The target was an archaeal ArnR1-like winged helix-turn-helix domain-containing protein, possibly a single domain of it: MERPDLYVLARFLDKLYHDGPRMKKTNLQLRVGLNYPRFIEYLDWLVSHGFVEKIVEEGTELYSLSTQGLDAYRHLVVWIRETMKGMRI

The starting design was a 72-residue minibinder: SPETLKDLIKELKKKEKEIKKKYKDPKEQRIELRKLSLEGGKKMQQILDANDNFDPEDLLEVISIMHSLYRQ

Predicted structure:
Amino acid sequence: MERPDLYVLARFLDKLYHDGPRMKKTNLQLRVGLNYPRFIEYLDWLVSHGFVEKIVEEGTELYSLSTQGLDAYRHLVVWIRETMKGMRI
Amino acid sequence: SPETLKDLIKELKKKEKEIKKKYKDPKEQRIELRKLSLEGGKKMQQILDANDNFDPEDLLEVISIMHSLYRQ
């Protein structure tokens, strides 16, 4: 992924925090609202950099925040909300 | 302008220290720290836009610093 958007990254973290842990890939895509190519690009980026953990159970891919992802949620999503009052993530 | 997240971390810490020395009135100091936090967010995005590779730990640290600056 060439140019990650901070607000898109924050949207993934926020949904995984509130709707996770152990989210199915299709549910996560629905919640973040991205077309599949963009969604996979961000998801792979988050997994490869250790913000999101992938678990495969009975052929189903499940996704959760890592410890690093939780720390990122606490700082990034809160910062965006505080600096952009009234904006929903 | 910083070219890496590590350079941005150094710049933000240095500027925070300068603001705390220059502005003794708590209200003025808070305004300047919040301006620095917003400037940091812009510079972080510019660095991410310009670079394919960076250390995720550095990204987390920049985010943490910006959050701390805004909430002081």

In the starting model, binder helix 2 reached P4 and L6 near the target's N-terminus, as well as target W79 and T83. The following binder loop lay beside target E2 and W45. Binder helix 3 began against target H49 and F51, then ran along the target's helical surface from Q68 to T83.

Binding was never measured, and all structures and outcomes described here are computed predictions. Each trial made one or more replacements in the parent sequence, meaning the best design up to that point, and was compared with it.

## Trial 1: N51Y

Binder N51, in the loop, had no consistent contact with the target. N51Y seemed to leave predicted affinity intact, and the parent sequence was kept. The tyrosine found no steady partner either, so its ring probably had nothing to contribute.

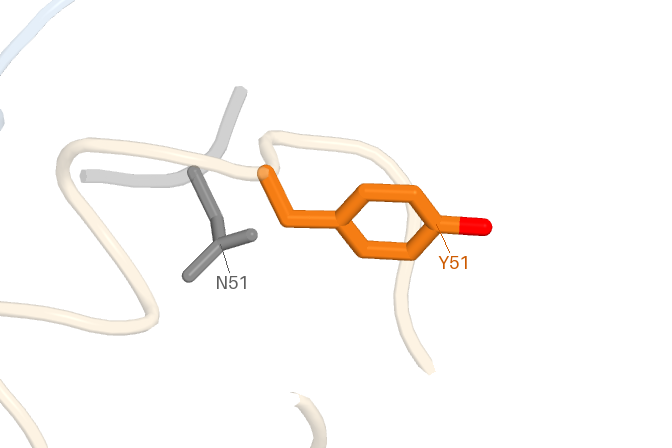
Binder N51Y is shown with the old side chain gray and the new one orange; target residues, blue in close-ups, are too distant to be drawn here. These views use one predicted model apiece and draw its polar contacts as dashes; some don't hold up in repeat predictions, and the text doesn't count them.

## Trial 2: D52H

Binder D52, also in the loop, held its negative charge near that of target E2. With D52H, modelled binding held steady, and the replacement was not adopted. Histidine rested against target E2, suggesting that relieving the charge repulsion was not enough to matter.

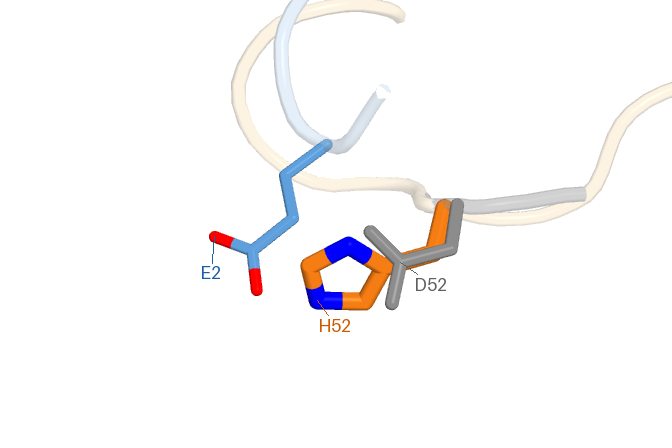
Binder D52H is shown beside target E2.

## Trial 3: L48R

Binder L48, on helix 2, lay against target L6. For binding to the target, L48R was predicted to be harmful, so leucine stayed. The variant could not be placed reliably on the target. A likely reason is the cost of taking a charged group out of water to face a nonpolar patch.

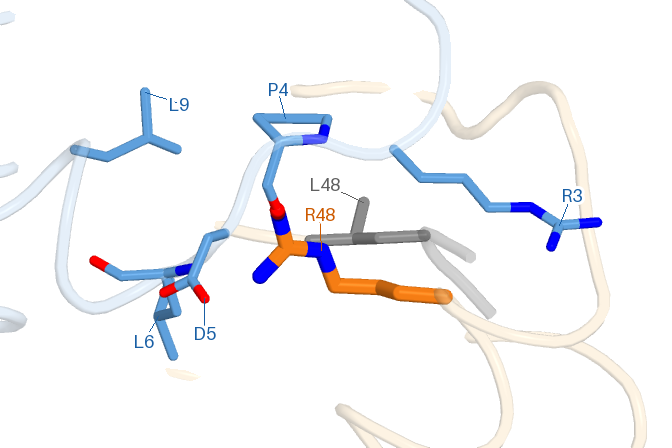
Binder L48R is shown with target R3, P4, D5, L6 and L9.

## Trial 4: L48F

The same binder leucine, next to target L6, became an aromatic residue. For L48F, the computed binding verdict was neutral, and the parent sequence stood. Phenylalanine touched both target P4 and L6, so the patch apparently accepted a larger hydrophobic group without rewarding it.

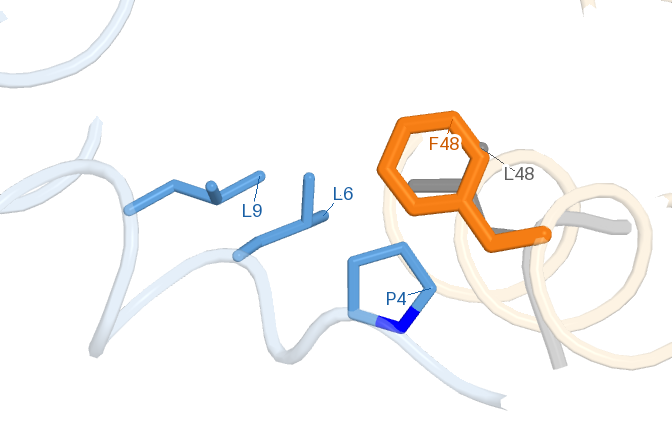
Binder L48F is shown with target P4, L6 and L9.

## Trial 5: M44V and Y70N

Binder M44, on helix 2, contacted target L6. Binder Y70, on helix 3, lay against target E82 and T83 and hydrogen-bonded to the E82 backbone. Predicted binding with M44V and Y70N held, and neither was carried forward.

Valine still reached target L6, while asparagine only grazed target W79, E82 and T83. The tyrosine's hydrogen bond may have been dispensable, although opposing effects of the two replacements could have cancelled.

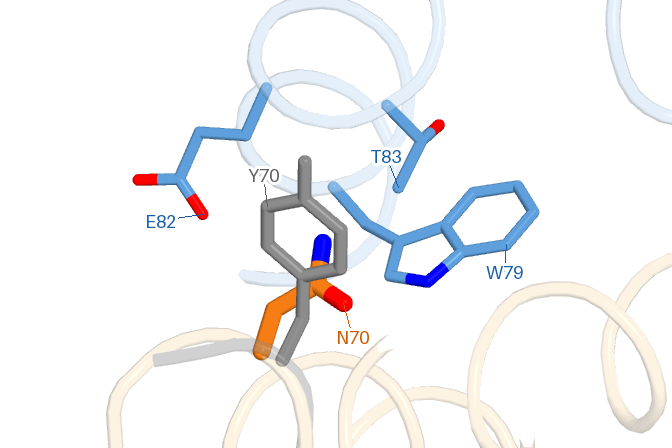
Binder Y70N is shown with target W79, E82 and T83.

## Trial 6: F54I and Y70W

Binder F54, in the loop, leaned on target W45, and binder Y70 met target E82 and T83. Together, F54I and Y70W seemed to enhance predicted affinity, and both entered the parent sequence.

Isoleucine only brushed target H49. Tryptophan stayed against target E82 and T83 without the hydrogen bond. These contacts did not explain the gain, and this trial could not assign it to either replacement.

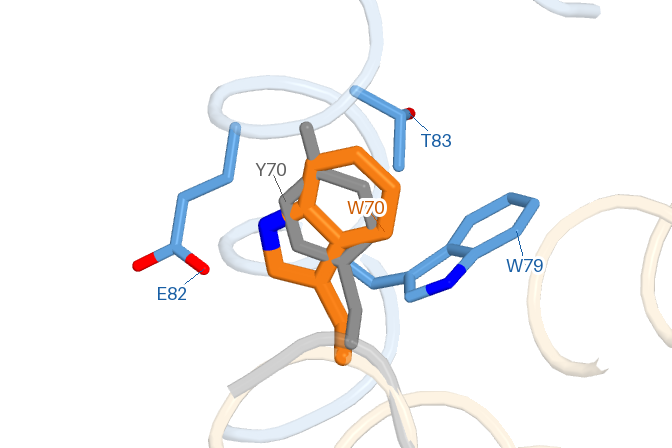
Binder Y70W is shown with target W79, E82 and T83.

## Trial 7: Q45I and E57H

Binder Q45, on helix 2, hydrogen-bonded to the backbone of target P4 and L6 and nestled against L6. Binder E57, on helix 3, scarcely reached target Q68. With Q45I and E57H, modelled binding weakened sharply, and both were dropped.

No dependable complex was predicted. Isoleucine's side chain cannot form the hydrogen bonds of a glutamine amide, which made Q45I the likelier cause, though it was not tested alone.

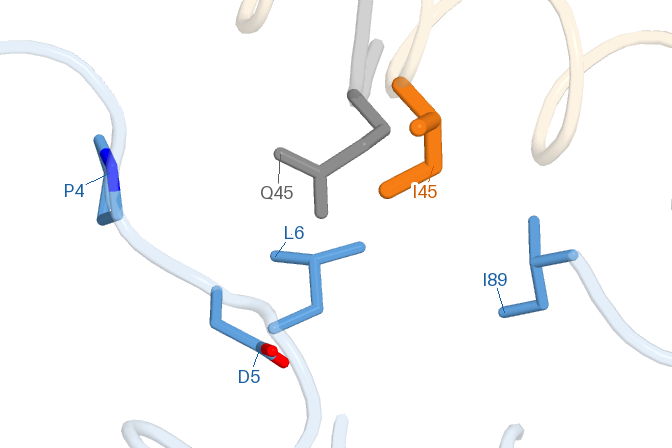
Binder Q45I is shown with target P4, D5, L6 and I89.

## Trial 8: D52P

In the parent sequence, binder D52 touched the similarly charged target E2. For predicted binding, D52P was highly beneficial, and it was carried forward.

Proline sat against target P4, and its backbone hydrogen-bonded to target W45. Binder I54 also settled against target W45 and H49, and binder I63 gained contact with target A72. Since histidine had removed the charge without benefit in an earlier parent sequence, the gain probably came from proline's ring restricting the loop to a shape that fitted.

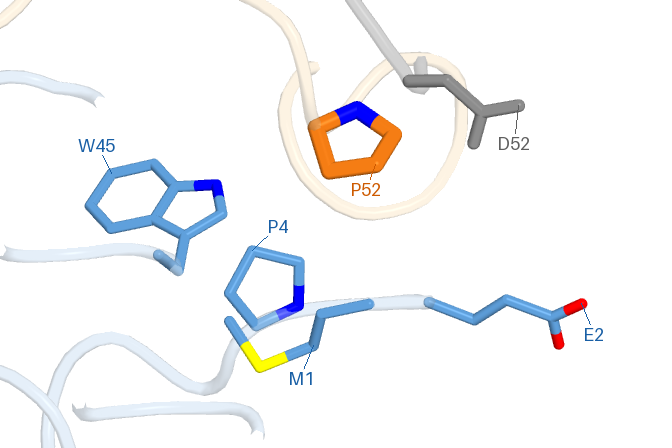
Binder D52P is shown with target M1, E2, P4 and W45.

## Trial 9: I54F

Binder I54, now against target W45 and H49, was returned to phenylalanine. The computed binding verdict on I54F was strongly unfavorable, so isoleucine remained.

The ring contacted only target W45. Binder P52 lost its hold on target P4 and W45, and binder I63 left target A72. With proline in the loop, the larger side chain probably pushed nearby residues out of position.

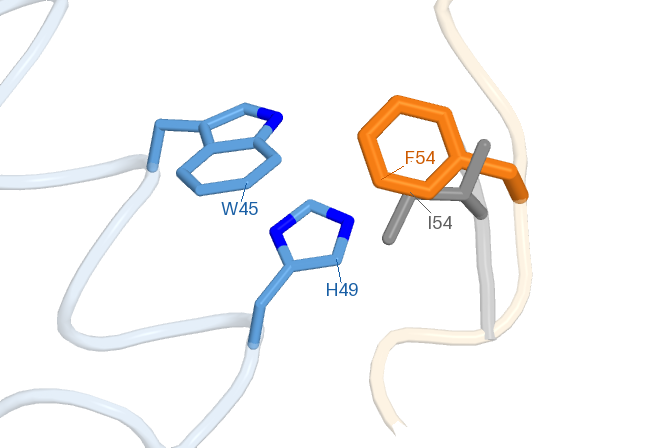
Binder I54F is shown with target W45 and H49.

## Trial 10: S64H and R71I

On binder helix 3, S64 touched target H75, while R71 by now only skimmed target E82. Modelled binding with S64H and R71I worsened, and the parent sequence was retained.

Histidine contacted target D71 and H75 and hydrogen-bonded to D71, while isoleucine made marginal contact with target E82. Binder I63 lost target A72. A shifted helix or the loss of a positive charge near target E82 may have outweighed the new hydrogen bond, but the two replacements could not be separated.

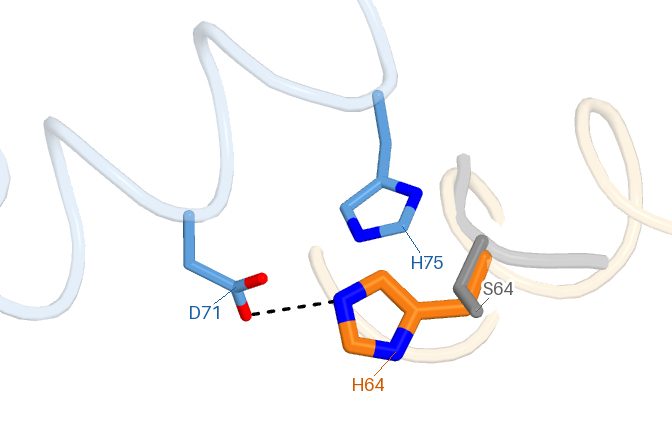
Binder S64H is shown with target D71 and H75.

## Trial 11: L38V and L60D

Binder L38, on helix 2, met target T83. Binder L60, on helix 3, sat among target F51, Q68, D71 and A72. L38V with L60D seemed to diminish predicted affinity greatly, and neither was kept.

The binder's placement became uncertain. Aspartate would put a negative charge on a partly nonpolar surface beside target D71, a plausible cause, although shortening binder L38 may have contributed.

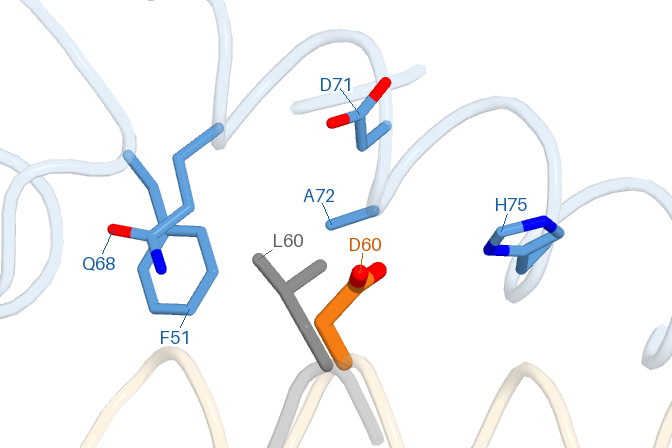
Binder L60D is shown with target F51, Q68, D71, A72 and H75.

## Trial 12: P52I

Binder P52 contacted target P4 and made a backbone hydrogen bond to target W45. With P52I, computed binding weakened greatly, so proline stayed.

Isoleucine only grazed target H49. Binder L48 lost target P4, and binder I54 lost target W45 and H49. Hydrophobicity alone apparently could not substitute for proline's control of the backbone.

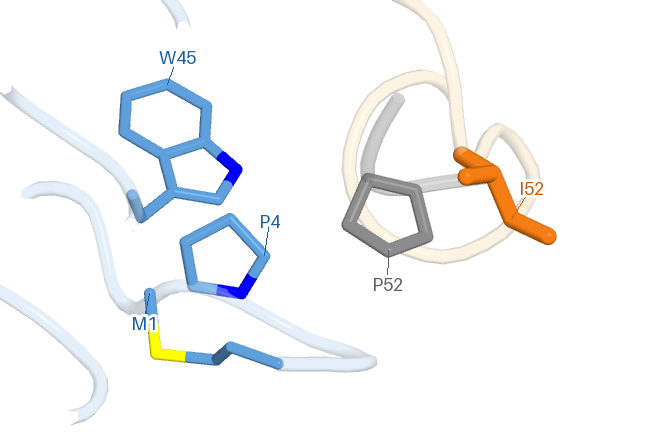
Binder P52I is shown with target M1, P4 and W45.

## Trial 13: L48V

Binder L48 lay across target P4 and L6. For binding to the target, L48V was predicted to be very harmful, and it was discarded.

No reliable bound arrangement emerged. Valine is shorter than leucine and less suited to helices. Given the earlier phenylalanine and arginine results, this position probably needed both reach and nonpolar character.

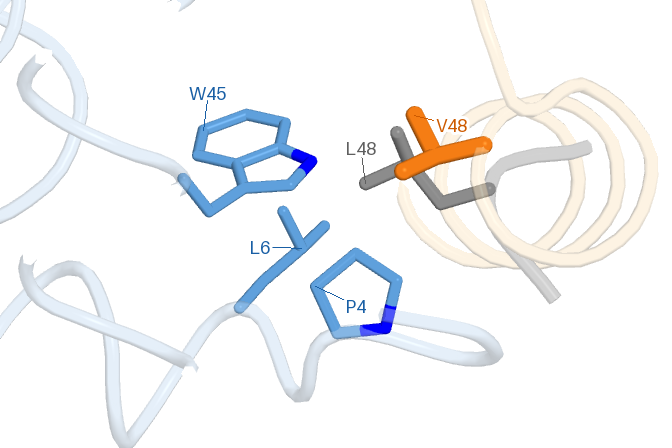
Binder L48V is shown with target P4, L6 and W45.

## Trial 14: Q45F and L60P

Binder Q45 hydrogen-bonded to the target backbone at P4 and L6, and binder L60 contacted target F51, Q68, D71 and A72. For Q45F with L60P, the predicted binding verdict was strongly unfavorable, and the parent sequence stood.

The complex could not be modelled with confidence. Either replacement could have been responsible: phenylalanine lacks glutamine's amide, and proline tends to disrupt a helix because it has no backbone NH to donate.

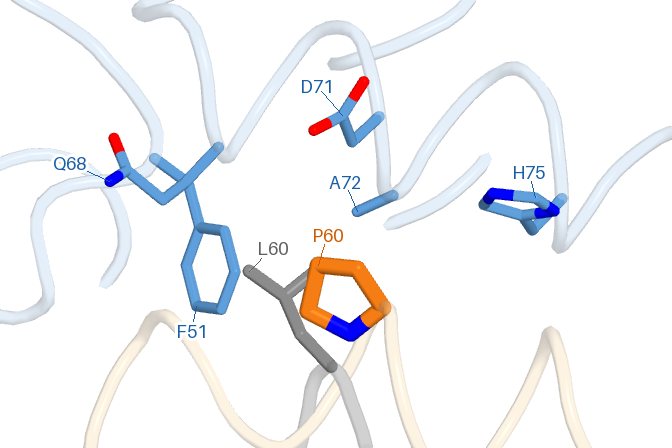
Binder L60P is shown with target F51, Q68, D71, A72 and H75.

## Trial 15: M44L

Binder M44 still rested against target L6. Predicted binding with M44L improved greatly, and the replacement joined the parent sequence.

Leucine touched the same target residue, so the contacts did not explain the gain. It may have fitted more snugly than flexible methionine while offering more reach than valine, which had been tried only alongside Y70N.

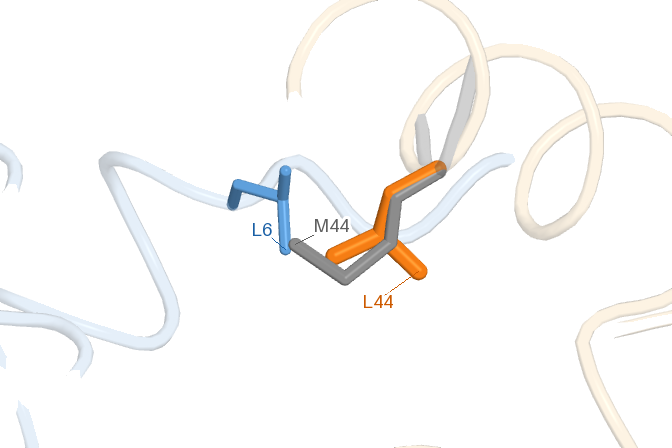
Binder M44L is shown beside target L6.

## Trial 16: I54W

Binder I54 lay against target W45 and H49, with a backbone hydrogen bond to H49. I54W seemed to diminish modelled affinity severely and was not adopted.

Tryptophan touched both target residues but lost the hydrogen bond, and binder P52 parted from target P4 and W45. As with phenylalanine, a bulky ring probably displaced the loop.

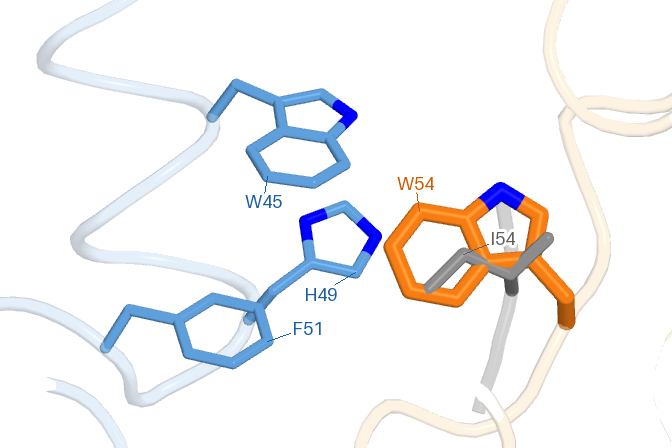
Binder I54W is shown with target W45, H49 and F51.

## The final design

The best design carried M44L, D52P, F54I and Y70W. Its interface was modelled with confidence, and its predicted binding was far better than that of the start.

Final sequence: SPETLKDLIKELKKKEKEIKKKYKDPKEQRIELRKLSLEGGKKLQQILDANPNIDPEDLLEVISIMHSLWRQ

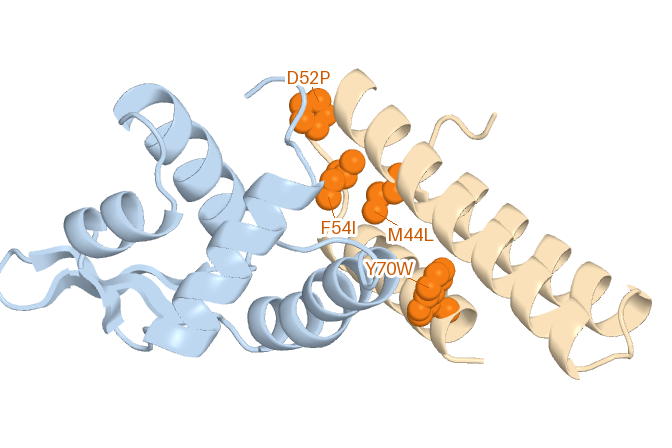
The final complex is shown with the target pale blue, the binder pale orange and the side chains that differ from the start as orange spheres.

## What the predictions favored

Around target P4 and L6, the predictions favored leucine at binder position 44 and a nonpolar side chain with enough reach, leucine or phenylalanine, at 48. Glutamine at binder position 45 supplied hydrogen bonds to the target backbone. In the binder loop, proline at 52 and isoleucine at 54 were favored against target P4, W45 and H49.

Binder helix 3 presented nonpolar L60 and I63 around target A72, H67 to target H75 and V78, and W70 to target E82 and T83. These preferences were less certain, as was that for binder Q45, because those positions were changed only in pairs or not at all.

In the binder, the predictions argued against arginine or valine at 48, isoleucine in place of P52, and aromatic bulk at 54 once that proline was present. More tentatively, they disfavored hydrophobic replacements at 45, aspartate or proline at 60, and S64H combined with R71I.